# Fitting a minibinder to a bacterial RidA protein

The target is a bacterial protein of the RidA family. Its binding site is made of loops that offer exposed backbone, hydrophobic side chains and several charges.

Target sequence: MCARKTVRNSSRIPPAVGPYSQAVAWGDLLFCSGIVPLSPDTGKVSGDTIDEQTRRVLENLRTLLEDLGLDLGCVLKTTVFLSDMEHFKAFNAVYSEYFPSDPPARSTVQVARLPLDVLIEVEAIAGTSDTR

Starting minibinder, 86 residues: GAKFESPFKFSKEDQEILDKVLEDYEEVQKNGGLEVPAEGLSDKERLKFESNQYQKFHAEHRIAHAETEEEAKKILKLLKEAIAKQ

This is the structural model for those sequences.
Amino acid sequence: MCARKTVRNSSRIPPAVGPYSQAVAWGDLLFCSGIVPLSPDTGKVSGDTIDEQTRRVLENLRTLLEDLGLDLGCVLKTTVFLSDMEHFKAFNAVYSEYFPSDPPARSTVQVARLPLDVLIEVEAIAGTSDTR
Amino acid sequence: GAKFESPFKFSKEDQEILDKVLEDYEEVQKNGGLEVPAEGLSDKERLKFESNQYQKFHAEHRIAHAETEEEAKKILKLLKEAIAKQ
């Protein structure tokens, strides 16, 4: 185990269900695991549409960051996994509500399948130092 | 064996349920993830199993962080429902 990294957790989003951490900090960077659209209250997939699921994912990301003393403005890079690129326009519309100015770098790709057959998963890298 | 820790007291039966869910969670962590039963499941049955497991572990996590006994008991009902749907 590298002694320089620190595991970080939030109790307000669904727990890791496997051999991974919700987030890992190293230096001035925070590496967030991919977030799927699970309700923080029930652990069920929240919403049937890409709009609803995108919103759930980004609210869970916001909650994780807030519990760690950060906010969405600290996000440097997102990677977005879509079940179908036909969702891209609707996904973008919701995404822009959460990153209205100076948005993070982004990659968006279609994948063959996501956990629980969700429509979207988002991972993020955030900066942990300095004021915005 | 796993022993679920809480400031709240549960019945013997409820404590055994919580201990078992914690044990299953710890096994998932050891095994590298949620194991789906190997044979005979349709895609729908696999998704139902996976969802029920996520719900169980999520409910126990919430019980561990509950602020009141009333909240813990309400969430325990959800946990029992998830177990019954397996």

Every structure and effect on binding here comes from a computational model, so each is a plausible estimate and none is a measurement.

The site spans three stretches of the target: Ser11 to Tyr20, Leu38 to Lys44, and Arg113 to Asp117. The binder's helix 1 meets the first, while helix 3 reaches all three. Each round changes the current lead, meaning the best binder so far.

## Helices 1 and 3 along the target's backbone

Round 1. What happens on combining Gln29 to Val in helix 1, Gly32 to Leu in the following loop and Arg62 to Tyr in helix 3?

Result: The combination is predicted to weaken binding greatly. In the current lead, Gln29 and Arg62 hydrogen-bond to the backbone of target Gly18 and Asp41, respectively, and Gly32 grazes target Pro19. The variant cannot be placed reliably. Valine's side chain cannot hydrogen-bond, but this round isolates no single cause.

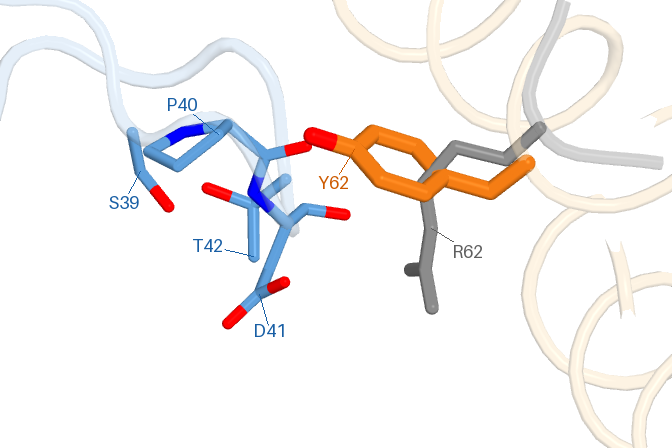
Arg62 to Tyr, with the variant laid onto the earlier pose, shows the old side chain in gray, the new in orange and target Ser39 through Thr42 in blue. Each close-up shows one of several predicted models, with close polar atoms joined by dashes; the text counts only contacts that most of the models share.

Round 2. What does Arg62 to Ile do?

Result: Predicted binding holds steady, and the change is not kept. Isoleucine gives up the hydrogen bond and only brushes target Pro40 and Asp41. Binder Leu34 gains contact with target Val17, while binder Gln29 loses its packing against target Gly18. The arginine's bond seems dispensable here.

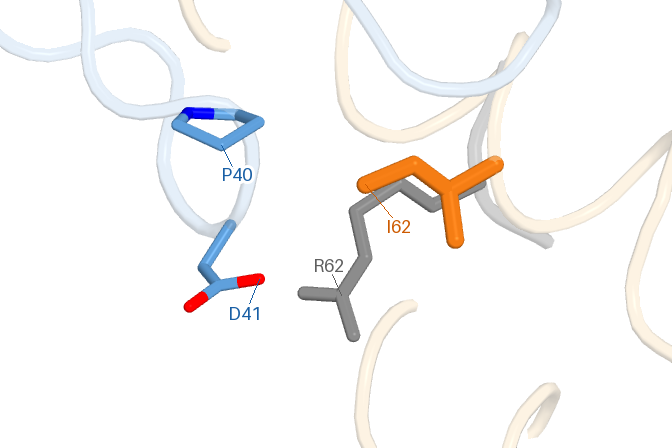
Arg62 to Ile is shown beside target Pro40 and Asp41.

Round 3. How does His61 to Gln, in helix 3, fare?

Result: The model expects about the same binding, so the current lead stays. Histidine rests against target Ser11 and Pro15, whereas glutamine keeps only Pro15. Binder Tyr25 adds a contact with target Val17, which may offset the loss.

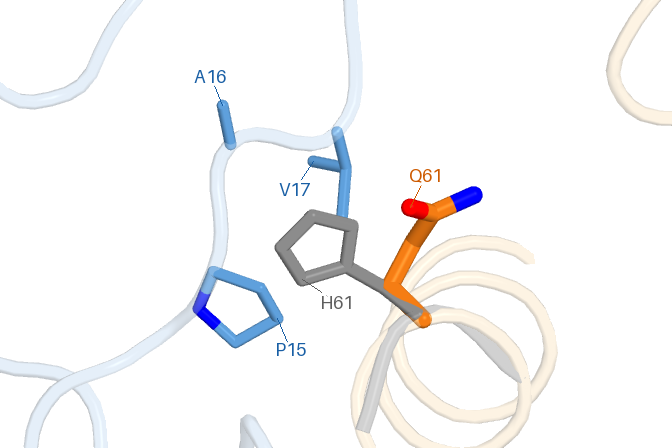
His61 to Gln appears near target Pro15, Ala16 and Val17, with the old binder laid onto the new pose.

Round 4. What follows from Gln29 to His?

Result: Binding is predicted to stay much the same, and Gln29 is retained. Histidine preserves the hydrogen bond to the backbone of target Gly18, though not the packing. Both side chains can donate a hydrogen bond, which may explain their similar showing.

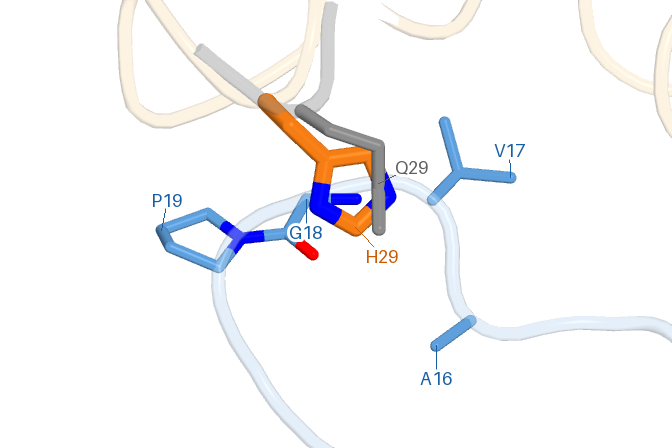
Gln29 to His is shown with target Ala16 through Pro19.

Round 5. What does Arg62 to Tyr do alone?

Result: It is predicted to weaken binding and is dropped. Arginine bonds to the backbone of target Asp41, while the tyrosine variant has no dependable pose. Since isoleucine loses that bond harmlessly, the bulky ring is the likelier problem. The larger loss in round 1 suggests that at least one other change there adds harm.

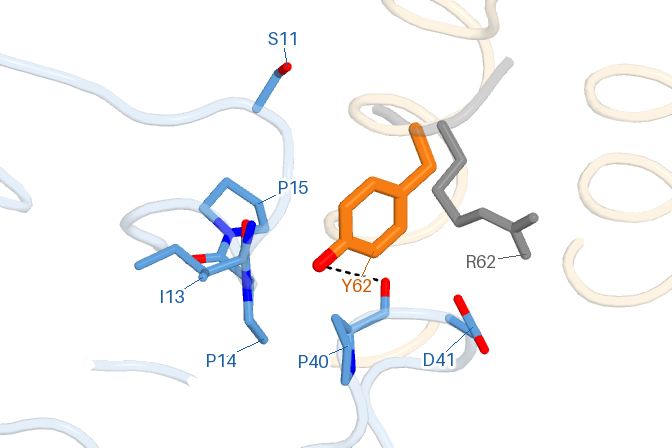
Arg62 to Tyr is drawn among target Ser11, Ile13, Pro14, Pro15, Pro40 and Asp41.

## Helix 3 across the target's loops

Round 6. What is the effect of Tyr54 to Asn, midway along helix 3?

Result: Weaker binding is predicted, so Tyr54 stays. Its ring lies against target Val17, Leu38 and Leu116, linking all three stretches of the site. With asparagine, the model finds no clear placement. A small polar side chain probably cannot cover this hydrophobic patch.

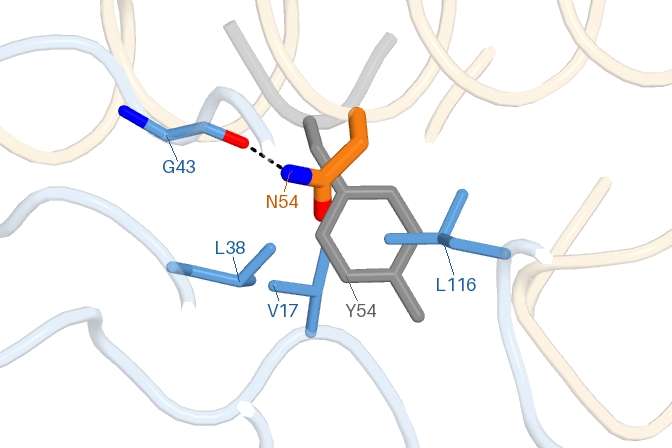
Tyr54 to Asn is shown with target Val17, Leu38, Gly43 and Leu116.

Round 7. What about Gln55 to Glu?

Result: The change makes no real difference to predicted binding and is set aside. Both side chains lie against target Lys44. Glutamate offers the opposite charge to that lysine, yet no salt bridge appears.

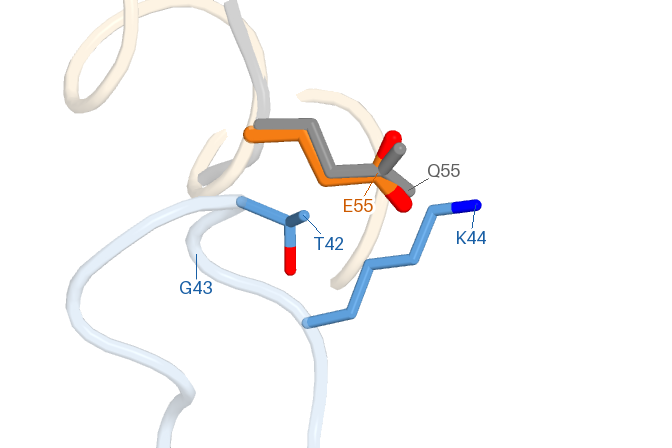
Gln55 to Glu appears beside target Thr42, Gly43 and Lys44.

Round 8. How does the design respond to Phe57 to Ile?

Result: Modelled binding is about level, and the current lead stands. Isoleucine meets target Val17 as phenylalanine does, and binder Leu34 also gains contact with that valine. This hydrophobic contact apparently needs no aromatic ring.

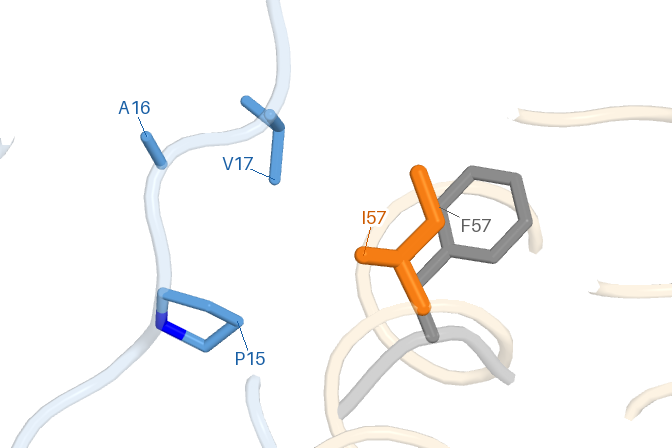
Phe57 to Ile is drawn with target Pro15, Ala16 and Val17.

Round 9. What comes of Leu47 to Phe, early in helix 3?

Result: This change is predicted to weaken binding and is discarded. Leucine sits against target Leu116 and Asp117, whereas the variant's position is uncertain. Both side chains are hydrophobic, so the larger, rigid ring may simply fit less well.

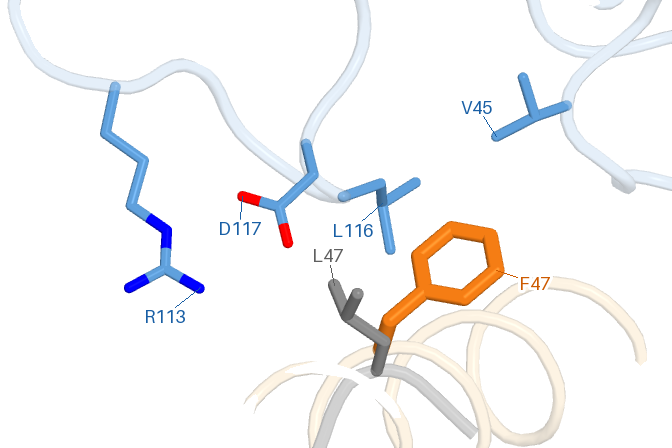
Leu47 to Phe is shown near target Val45, Arg113, Leu116 and Asp117.

Round 10. What happens when Leu22 to Gln in helix 1 joins Gln55 to Pro and His58 to Tyr?

Result: Predicted binding weakens, and none of the changes is kept. Binder Leu22 has no consistent target contact, and Gln55 touches target Lys44. Binder His58 nestles among target Pro14, Pro15, Pro40, Thr42 and Gly43, hydrogen-bonding to the backbone of Pro40. The variant has no trustworthy pose. Proline could disrupt the helix, or tyrosine could crowd the histidine's niche, but the effects cannot be separated.

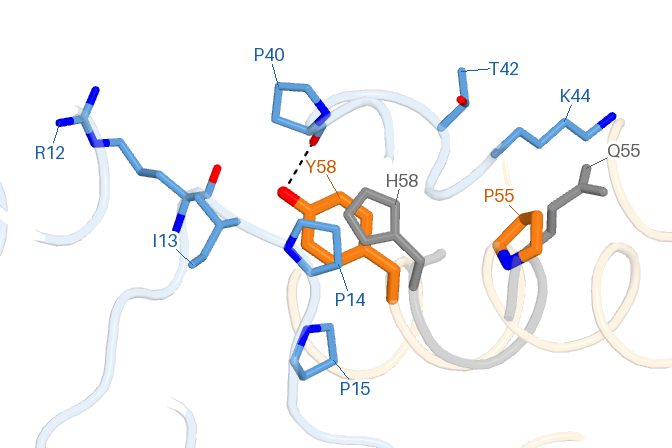
His58 to Tyr and Gln55 to Pro appear with target Arg12 through Pro15, Pro40, Thr42 and Lys44.

Round 11. How do Leu47 to Gln, His61 to Asn and Arg62 to Lys fare together?

Result: The set is predicted to weaken binding, so the starting design remains the current lead. Its Leu47 contacts target Leu116 and Asp117, its His61 target Ser11 and Pro15, and its Arg62 target Asp41. The model cannot settle where the variant sits. Putting polar glutamine against a leucine is one possible cost, though it is not tested alone.

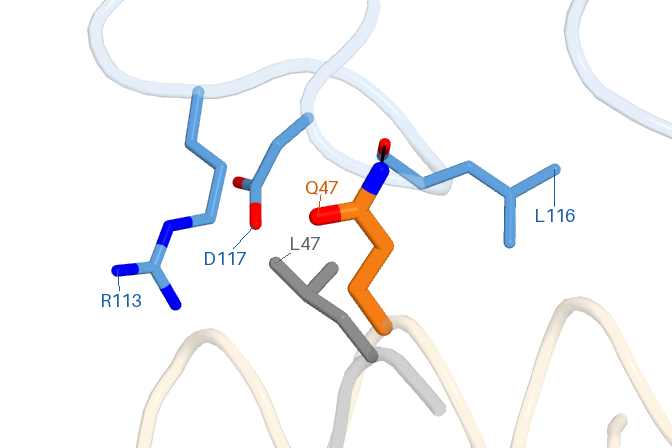
Leu47 to Gln is shown beside target Arg113, Leu116 and Asp117.

## The rim of the interface and the surrounding helices

Round 12. What does Pro37 to Val, in helix 2, do?

Result: It is predicted to strengthen binding, and the variant becomes the current lead. Neither residue makes a steady target contact. However, nearby binder Leu34 now forms a backbone-to-backbone hydrogen bond with target Val17, and both it and binder Gln29 pack against that valine. Binder Leu47, Phe57 and His58 lose contact with target Asp117, Val17 and Thr42, respectively. Removing proline's constraint may let the binder's backbone align with the target loop.

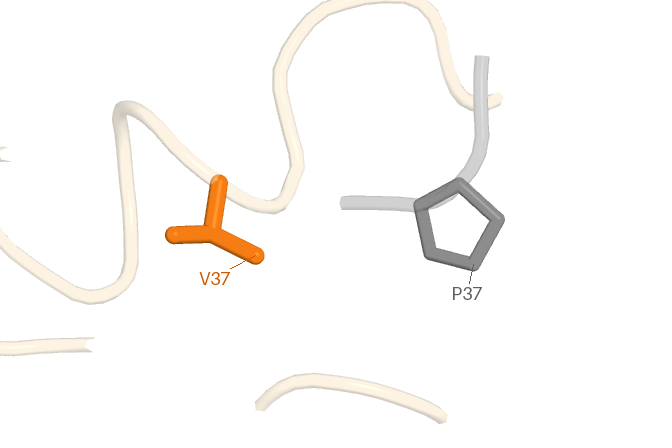
Pro37 to Val is shown with the old binder laid onto the new pose and no target residue close enough to draw.

Round 13. What is the effect of His61 to Asn by itself?

Result: Stronger binding is predicted, and Asn61 joins Val37 in the current lead. Histidine packs against target Pro15, while asparagine only skims target Ser10, Ser11 and Pro15. Binder Leu47 regains target Asp117 and binder Tyr54 reaches target Pro14, though binder His58 loses its packing on target Pro40.

The shorter side chain may let helix 3 settle differently, which would fit the lack of gain from the longer glutamine in an earlier design. Asn61 also belongs to the rejected set of round 11, so a group's outcome need not apply to each member.

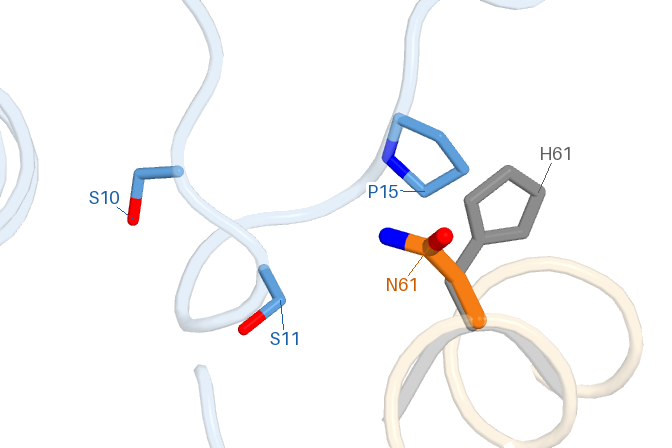
His61 to Asn appears with target Ser10, Ser11 and Pro15.

Round 14. What follows from Gln29 to Met, Glu50 to Met and Lys85 to Glu, in helices 1, 3 and 4?

Result: Together they are predicted to strengthen binding, and all three enter the current lead. Met29 loses glutamine's hydrogen bond but still lies against target Val17 and Gly18. Position 50 only grazes target Leu116, before and after. At position 85, a positive charge near target Lys44 gives way to a salt bridge with it. Turning repulsion into attraction is a plausible source of the gain, but no change is isolated.

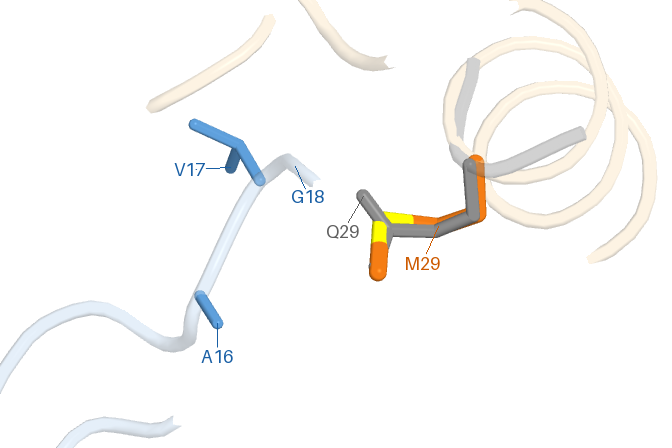
Gln29 to Met is drawn beside target Ala16, Val17 and Gly18.

Round 15. What about Lys73 to Gln, in helix 4?

Result: Expected binding is essentially unchanged, and Lys73 stays. Neither side chain consistently touches the target, so this charge probably matters little to the interface.

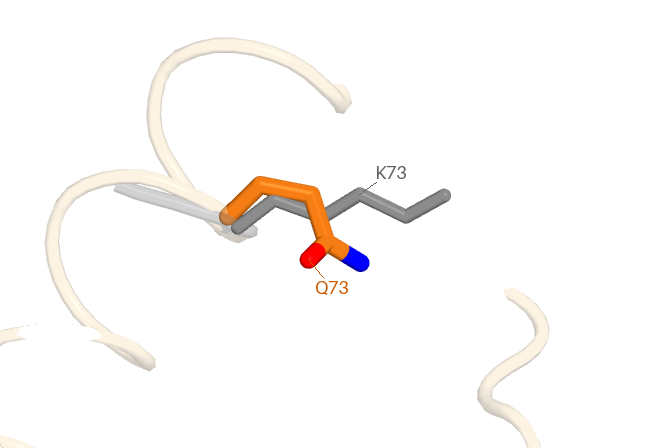
Lys73 to Gln is shown with no target residue near enough to draw.

Round 16. What happens with Met50 to Pro, Gln55 to Ala and Arg62 to His, all in helix 3?

Result: Binding is predicted to weaken sharply, and the set is dropped. In the current lead, Met50 brushes target Leu116, Gln55 rests on target Gly43 and Lys44, and Arg62 bonds to the backbone of target Asp41. No reliable arrangement emerges for the variant. As in round 10, a helix-breaking proline is a suspect, but the other changes may contribute.

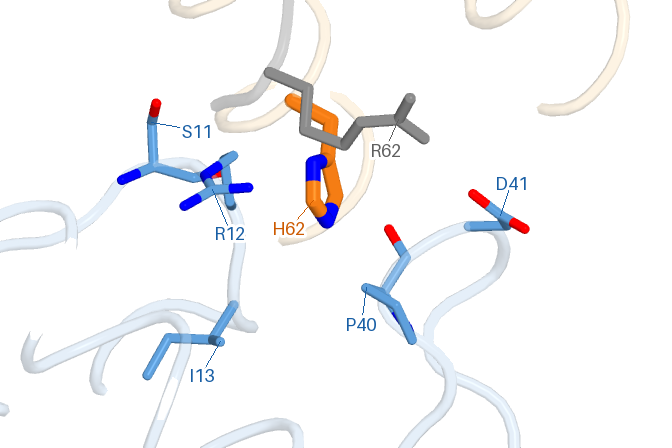
Arg62 to His appears near target Ser11, Arg12, Ile13, Pro40 and Asp41, with the variant laid onto the earlier pose.

Round 17. How does Met29 to Glu fare?

Result: The change is predicted to weaken binding, so Met29 remains. Methionine covers target Val17 and Gly18, whereas glutamate scarcely reaches Gly18. Binder Arg46 also comes near the like-charged target Arg113. Glutamine, histidine and methionine all appear tolerated at position 29, suggesting that a negative charge suits this patch of valine and backbone poorly.

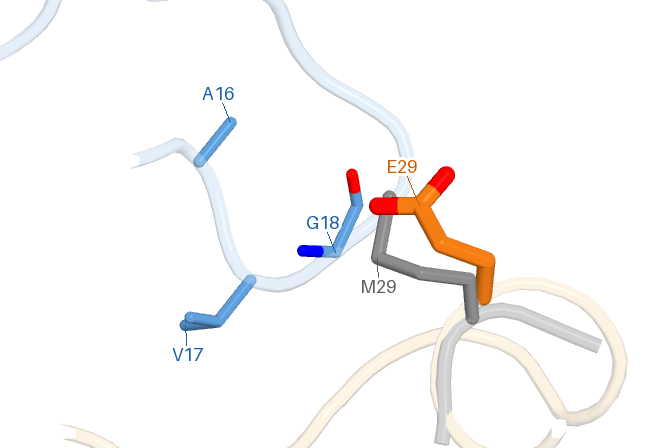
Met29 to Glu is shown with target Ala16, Val17 and Gly18.

Round 18. What does Glu70 to Ala, in helix 4, do?

Result: Predicted binding stays about the same, and the change is not adopted. Neither residue has a lasting target contact. Binder Arg46 again approaches target Arg113, so that repulsion alone probably does not explain round 17.

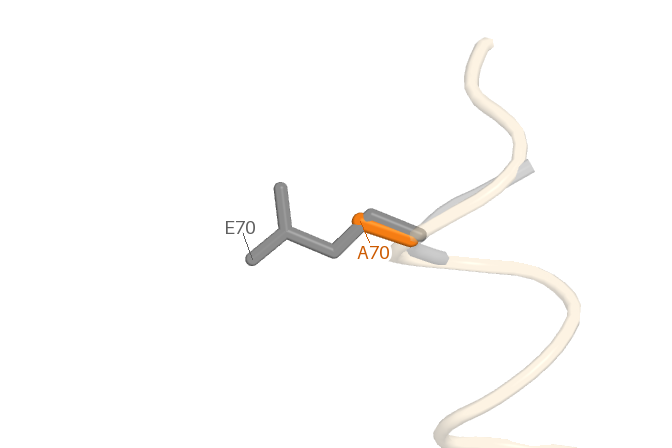
Glu70 to Ala is shown with no target residue within drawing range.

## The whole interface

The best design is the one from round 14, predicted to bind far more strongly than the start. It carries Gln29 to Met, Pro37 to Val, Glu50 to Met, His61 to Asn and Lys85 to Glu.

Final sequence: GAKFESPFKFSKEDQEILDKVLEDYEEVMKNGGLEVVAEGLSDKERLKFMSNQYQKFHAENRIAHAETEEEAKKILKLLKEAIAEQ

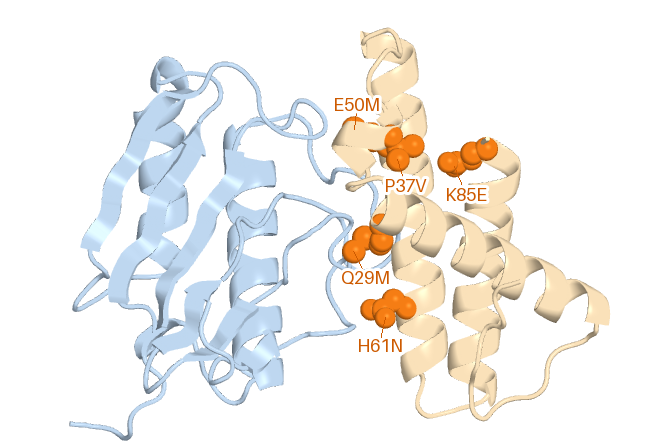
The final complex shows the target in pale blue and the binder in pale orange, with side chains that differ from the start as orange spheres.

The predictions favor keeping the central contacts of helix 3. Aromatic Tyr54 covers target Pro14, Val17, Leu38 and Leu116, and aliphatic Leu47 meets target Leu116 and Asp117. Binder His58, never changed alone, lies against target Ile13 through Pro15 and bonds to the backbone of target Pro40. Small, polar asparagine is preferred at binder position 61.

Along target Ala16 to Gly18, the favored binder offers a hydrogen bond from Tyr25, an uncharged side chain such as methionine at 29, and backbone pairing from Leu34, apparently helped by valine at 37. At the edges it has complementary charges, with Glu85 facing target Lys44 and Asp43 facing target Arg113.

The predictions tolerate isoleucine at binder position 57 or 62 and glutamate at 55. They argue against glutamate at 29, phenylalanine at 47, asparagine at 54 and tyrosine at 62. Proline within helix 3 also looks best avoided, although that evidence comes only from combined changes.